Interviewer: The target is an EF-hand domain-containing protein from Aeromicrobium, possibly just one domain of it: MAHLSDEHLKAAQAVVERVGAYQETAPDRDTAKELRDGMEEAGVALSDGDLATLVDAIDDRGVVDVAEVLG

The starting design is a 75-residue minibinder: SEEELIDLIYEFYIAFEKFRISPSPEPIRDYNEALERLEEYADDYDELIEVAESMPGVPEWFIDFFEKVIKRRRQ

Modelled complex:
């Protein structure tokens, strides 16, 4: 599991929730781009591997739990 | 009370709209705080959804989103 502080984990979770909501209403949106941009704006640094893992989970299930997916 | 719950749901909806527009640290904090207040106020998931469904000005897509987020975070 990545070294995320509790605050960064909460921020990452919010970004995933936003991206998952867009998945529901705008299926043509680029999940990877939205997730990467959102995390950067939120100040959360995730590895490329962690980002790819979350992208796959979001594409498969929508809103997911970051700690569960990356844990 | 239902009036307090309605107020909390509106605050969460507004915080989410602000976060959607500007996903910076402050809107994220506001979004998470609004959600935490809802979770602390109401233990009854069904009550939360019923109240949200009765509220004017709350779109159906937000109700679907709200249900998914509340369920996911409460596990």
């Amino acid at each position: 599991m990545a070294h995320l502080s509790d605050e960064h984990l909460k921020a990452a979770q919010a970004v995933v929730e936003r991206v998952g909501a867009y998945q529901e209403t705008a299926p043509d949106r680029d999940t990877a781009k939205e997730l990467r941009d959102g995390m950067e704006e939120a100040g959360v640094a995730l590895s490329d591997g962690d980002l790819a893992t979350l992208v796959d989970a979001i594409d498969d299930r929508g809103v997911v739990d970051v700690a569960e997916v990356l844990g | 009370s239902e009036e307090e719950l309605i107020d909390l749901i509106y605050e969460f909806y507004i915080a989410f709209e602000k976060f959607r527009i500007s996903p910076s640290p402050e809107p994220i904090r506001d979004y998470n705080e609004a959600l935490e207040r809802l979770e602390e106020y109401a233990d009854d998931y069904d009550e939360l959804i019923e109240v949200a469904e009765s509220m004017p000005g709350v779109p159906e897509w937000f109700i679907d989103f709200f249900e998914k987020v509340i369920k996911r975070r409460r596990q």

Where does it sit?

Designer: On a mostly helical surface, including the target's stretch from K10 to T25, its E41 and A42, and a loop at V63 to D65. The structures and all changes in binding are predictions, not measurements.

Interviewer: What does P25R+Q75S do to the binder?

Designer: P25, in helix 2, only grazes target E41 and A42, and the terminal Q75 has no lasting contact. Predicted affinity is about unchanged, so the starting design remains the parent sequence, the best so far. R25 brushes the same residues and target E7, and S75 stays free, so both positions seem peripheral.

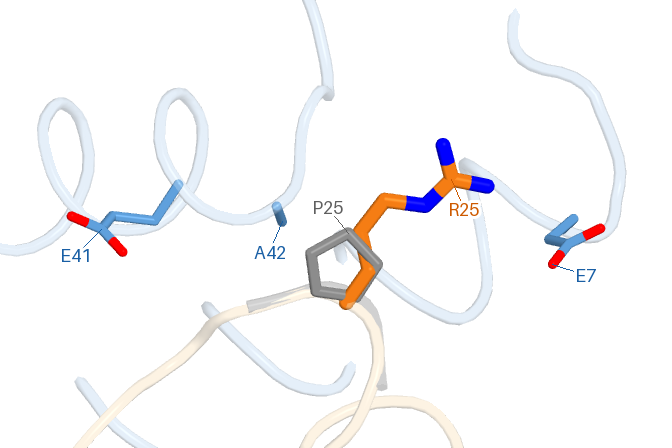
P25R near target E7, E41 and A42, with the old side chain gray, the new one orange and target residues blue. Each close-up shows one of several predicted models, with close polar atoms joined by dashes; the discussion ignores those that don't recur across predictions.

Interviewer: And N32R, also in helix 2?

Designer: N32 hydrogen-bonds to the backbone of target K10. The modelled interaction gets much weaker, and the mutant cannot be placed reliably. A short amide probably suits that backbone contact better than a long, charged arginine.

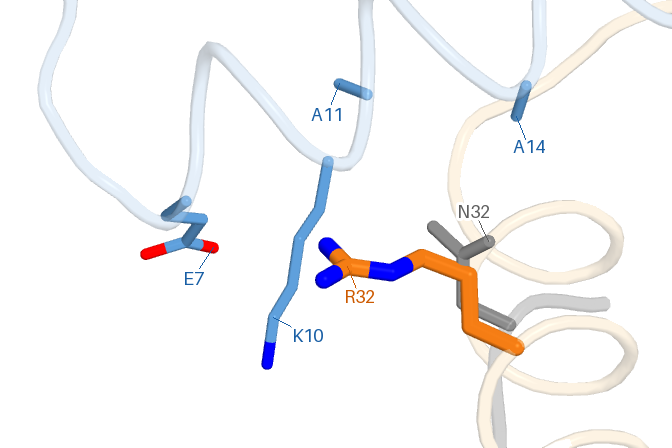
N32R laid onto the parent's pose, beside target E7, K10, A11 and A14.

Interviewer: How does P25S+F65N fare?

Designer: P25 skims target E41 and A42, while F65, in helix 4, rests against target E17 and A21. The pair comes out far behind in the prediction, with no dependable binding pose. Losing the aromatic ring may matter, but this mutant cannot separate the substitutions.

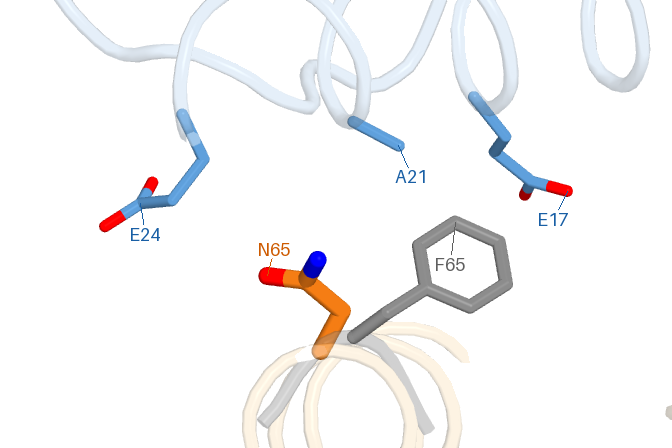
F65N overlaid on the parent's pose, with target E17, A21 and E24.

Interviewer: What about Y31Q+R72Y?

Designer: Y31, in helix 2, covers target A14 and hydrogen-bonds to E17. R72, in helix 4, bonds to the backbone of target V63 and touches V64. Predicted affinity falls sharply, and the binder's placement becomes uncertain. Either substitution could be responsible, since each alters both packing and hydrogen bonding.

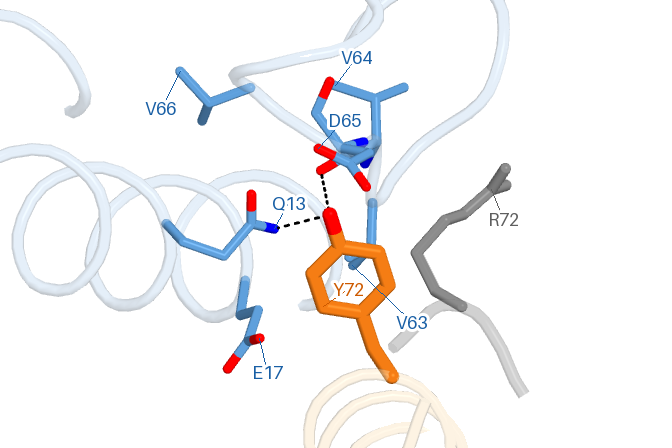
R72Y with target Q13, E17 and V63 to V66.

Interviewer: What happens with P23A?

Designer: P23, in the loop between helices 1 and 2, lies against target R18 and E41. The modelled interface improves, and this becomes the parent sequence. A23 still touches E41, its backbone hydrogen-bonds to E41 and the backbone of target A42, and binder S22 also bonds to E41. Replacing proline frees a backbone NH and relaxes the loop, which probably allows these bonds.

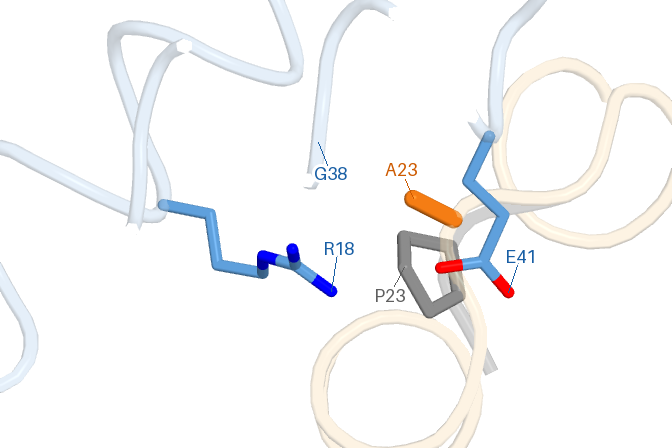
P23A beside target R18, G38 and E41.

Interviewer: And F19A, in helix 1?

Designer: F19 spans target A14, V15 and R18, with a backbone hydrogen bond to R18. The modelled interaction gets far weaker, and no convincing pose emerges. A methyl group is probably too small to cover that nonpolar patch.

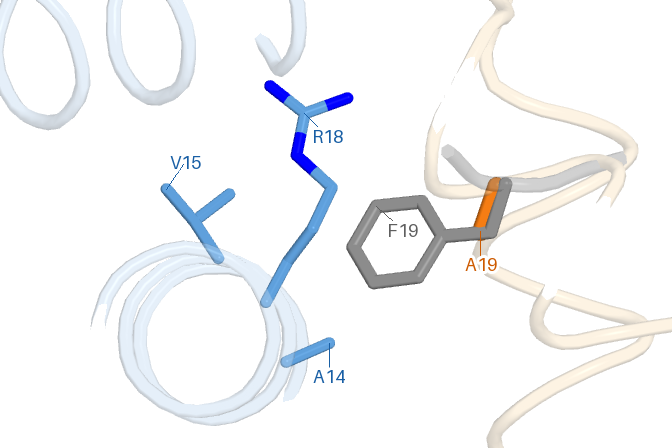
F19A superimposed on the parent's pose, with target A14, V15 and R18.

Interviewer: What does A23Y do?

Designer: A23 touches target E41 and makes those backbone bonds to E41 and A42. Predicted affinity falls. Tyrosine still leans on E41, but the backbone bonds disappear, as does the bond from binder S22. The ring's bulk may hold the loop away from the target.

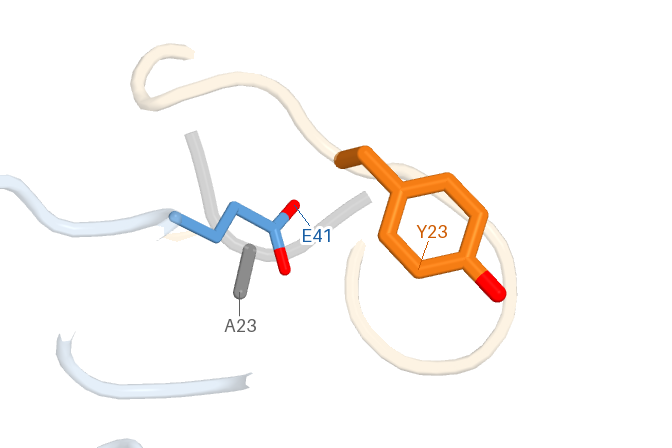
A23Y at target E41, with the old binder laid onto the new pose.

Interviewer: How about F65N alone?

Designer: F65 sits against target E17 and A21. This mutant comes out behind in the prediction. N65 reaches only A21, and binder S22 loses its bond to target E41. Binder F16, R20 and W61 gain contacts with target A21, Y22 and T25, respectively, but these apparently cannot replace the ring's broad packing.

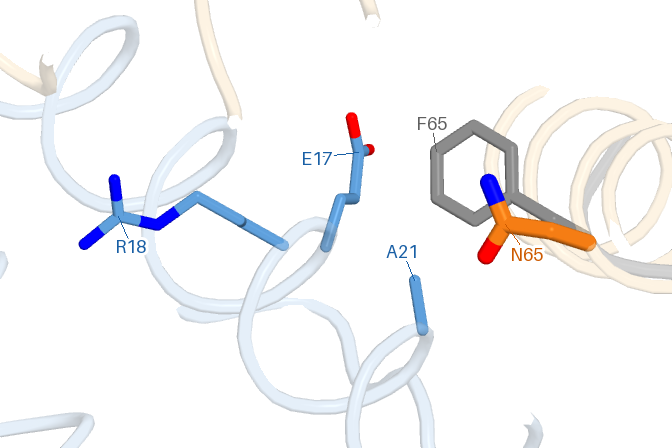
F65N with target E17, R18 and A21.

Interviewer: And Y31W?

Designer: Y31 lies across target A14 and E17 and hydrogen-bonds to E17. The modelled interface deteriorates greatly, leaving no trustworthy pose. Tryptophan is larger and lacks the hydroxyl, so being aromatic seems insufficient here.

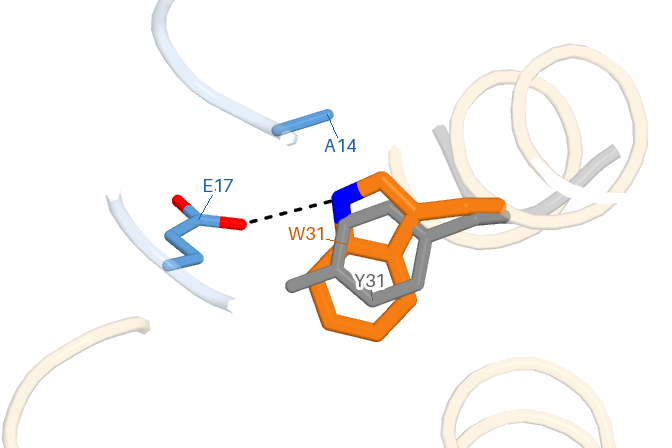
Y31W beside target A14 and E17.

Interviewer: What comes of F19L+D46A?

Designer: F19 covers target A14, V15 and R18, while D46, in helix 3, has no stable target contact. Predicted affinity rises, and both substitutions enter the parent sequence. L19 gives up V15 but keeps A14, R18 and the backbone bond. Binder A23 now also meets target R18 and G38, and binder I28 reaches target A14, although binder S22 loses target E41 and binder R72 loses target V64. Leucine may let its neighbors settle closer, but a contribution from A46, still off the interface, cannot be excluded.

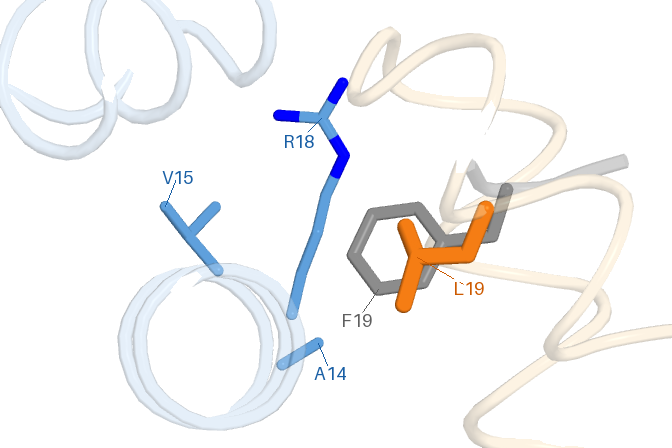
F19L with target A14, V15 and R18.

Interviewer: What about R20A, next door in helix 1?

Designer: R20 makes a backbone hydrogen bond with target R18. The prediction comes out about level, and the parent sequence stays. A20 has a backbone bond with target Y22 instead. Binder R72 gains target V64, D65 and a salt bridge to E68, while binder A23 loses target R18. The arginine side chain at 20 appears dispensable, or these shifts offset its loss.

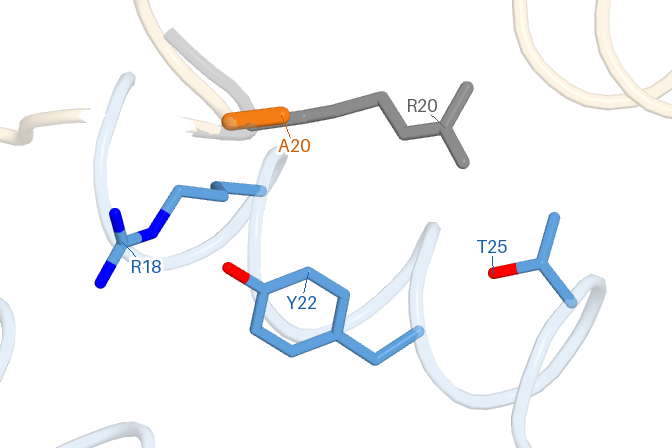
R20A near target R18, Y22 and T25.

Interviewer: How does L19W+A23R compare?

Designer: L19 touches target A14 and R18, and A23 nestles against target R18, G38 and E41 with its backbone bonds in place. The mutant comes out far behind in the prediction. W19 adds target V15 and R23 forms a salt bridge with E41, but the packing and backbone bonds at 23 vanish. Binder R20 also loses its bond to R18, and binder I28 leaves A14. Crowding from either large side chain is a plausible cause.

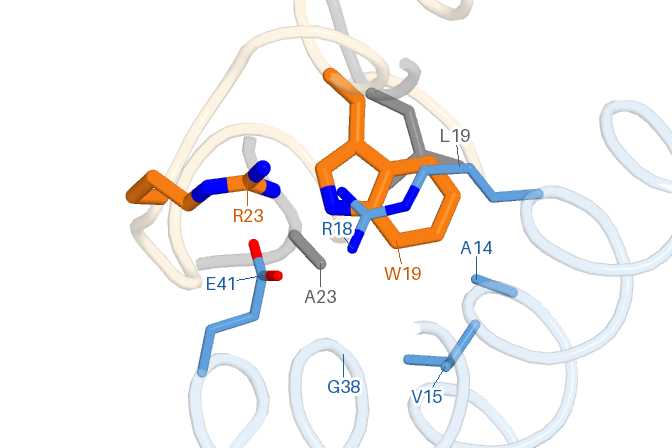
L19W+A23R among target A14, V15, R18, G38 and E41.

Interviewer: And P25H+V69K?

Designer: P25 lightly brushes target E41 and A42, and V69, in helix 4, rests on target E17. The modelled interaction gets weaker. H25 only grazes target E7. K69 keeps the packing and adds a salt bridge to E17, but binder R73 loses its own, and binder N32 loses its bond to target K10. Binder F16 and R20 gain packing with target R18 and Y22. Lysine may simply compete with R73, though histidine's share is unknown.

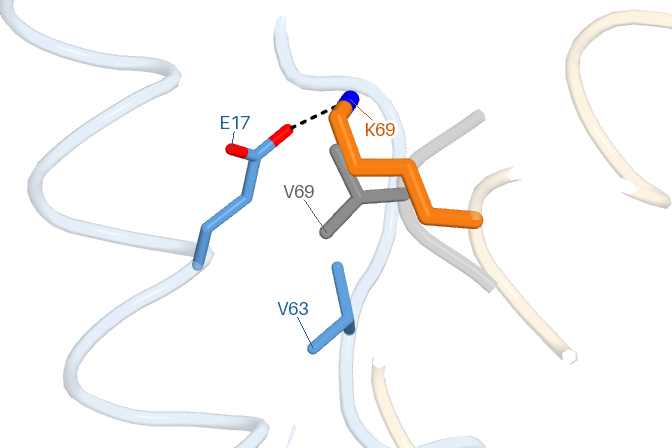
V69K beside target E17 and V63.

Interviewer: What happens with R72V?

Designer: In this parent sequence, R72 just lies against target V63. The modelled interface improves, and the substitution is carried forward. V72 contacts target V63, V64 and D65, suggesting that a compact, nonpolar side chain fits this loop better than a long, flexible one.

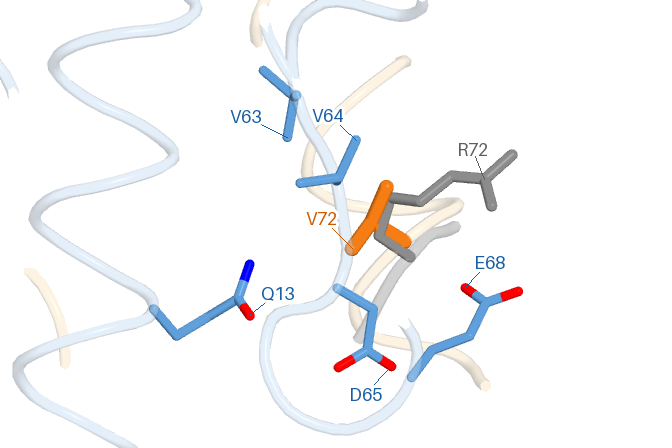
R72V with target Q13, V63, V64, D65 and E68.

Interviewer: What does D7E do?

Designer: D7, in helix 1, has no persistent contact with the target. Predicted affinity holds about steady, so the parent sequence is kept. The glutamate makes no lasting contact either and carries the same charge, which likely explains the result.

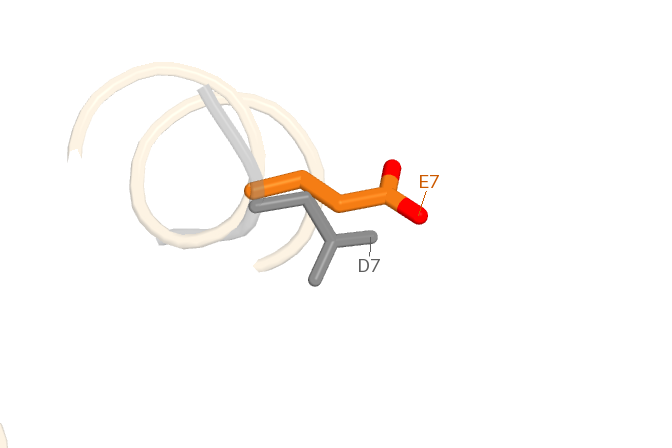
D7E, with no target residue close enough to draw.

Interviewer: And E4S+D64K?

Designer: E4, in helix 1, is off the interface, while D64, in helix 4, sits near the likewise negative target E24. The modelled interaction gets stronger, and both substitutions are kept. S4 remains out of contact, and K64 lies against E24. Relief of charge repulsion is the likely reason, although neither substitution appears alone.

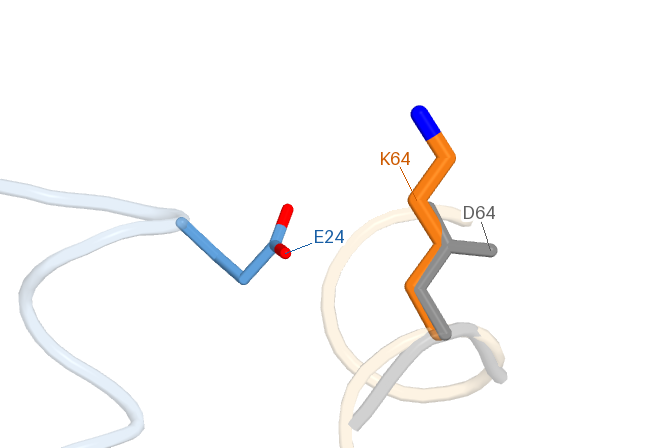
D64K beside target E24.

Interviewer: Which design is best overall?

Designer: The one carrying E4S+F19L+P23A+D46A+D64K+R72V. It comes out far ahead of the start in the prediction, with a confidently modelled interface.

Its sequence is: SEESLIDLIYEFYIAFEKLRISASPEPIRDYNEALERLEEYADDYAELIEVAESMPGVPEWFIKFFEKVIKVRRQ

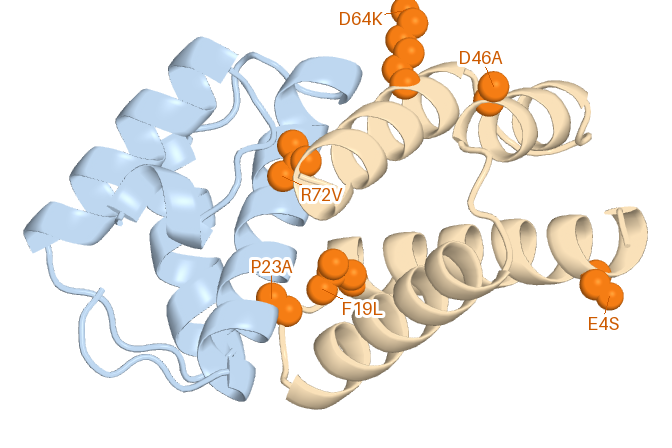
The whole final complex, target pale blue and binder pale orange, with side chains that differ from the start as orange spheres.

Interviewer: So what does this target want from a binder?

Designer: The predictions favor close nonpolar packing over the target's A11, A14 and A21 and along its R18. That means a medium-sized hydrophobic residue such as leucine at binder position 19, isoleucine at 28, tyrosine at 31 and phenylalanine at 65. They favor alanine at 23, with its backbone free to bond to target E41 and A42, and valine at 72 against the target's loop.

Around that core, the favored design pairs binder N32 and E36 with target K10, binder Y31 and R73 with target E17, and binder K64 and K68 with target E24. The predictions argue against alanine at 19, proline or bulk at 23, tryptophan at 31, arginine at 32, asparagine at 65 and probably negative charge at 64. They also disfavor mutants that gain a salt bridge while giving up established hydrogen bonds and packing.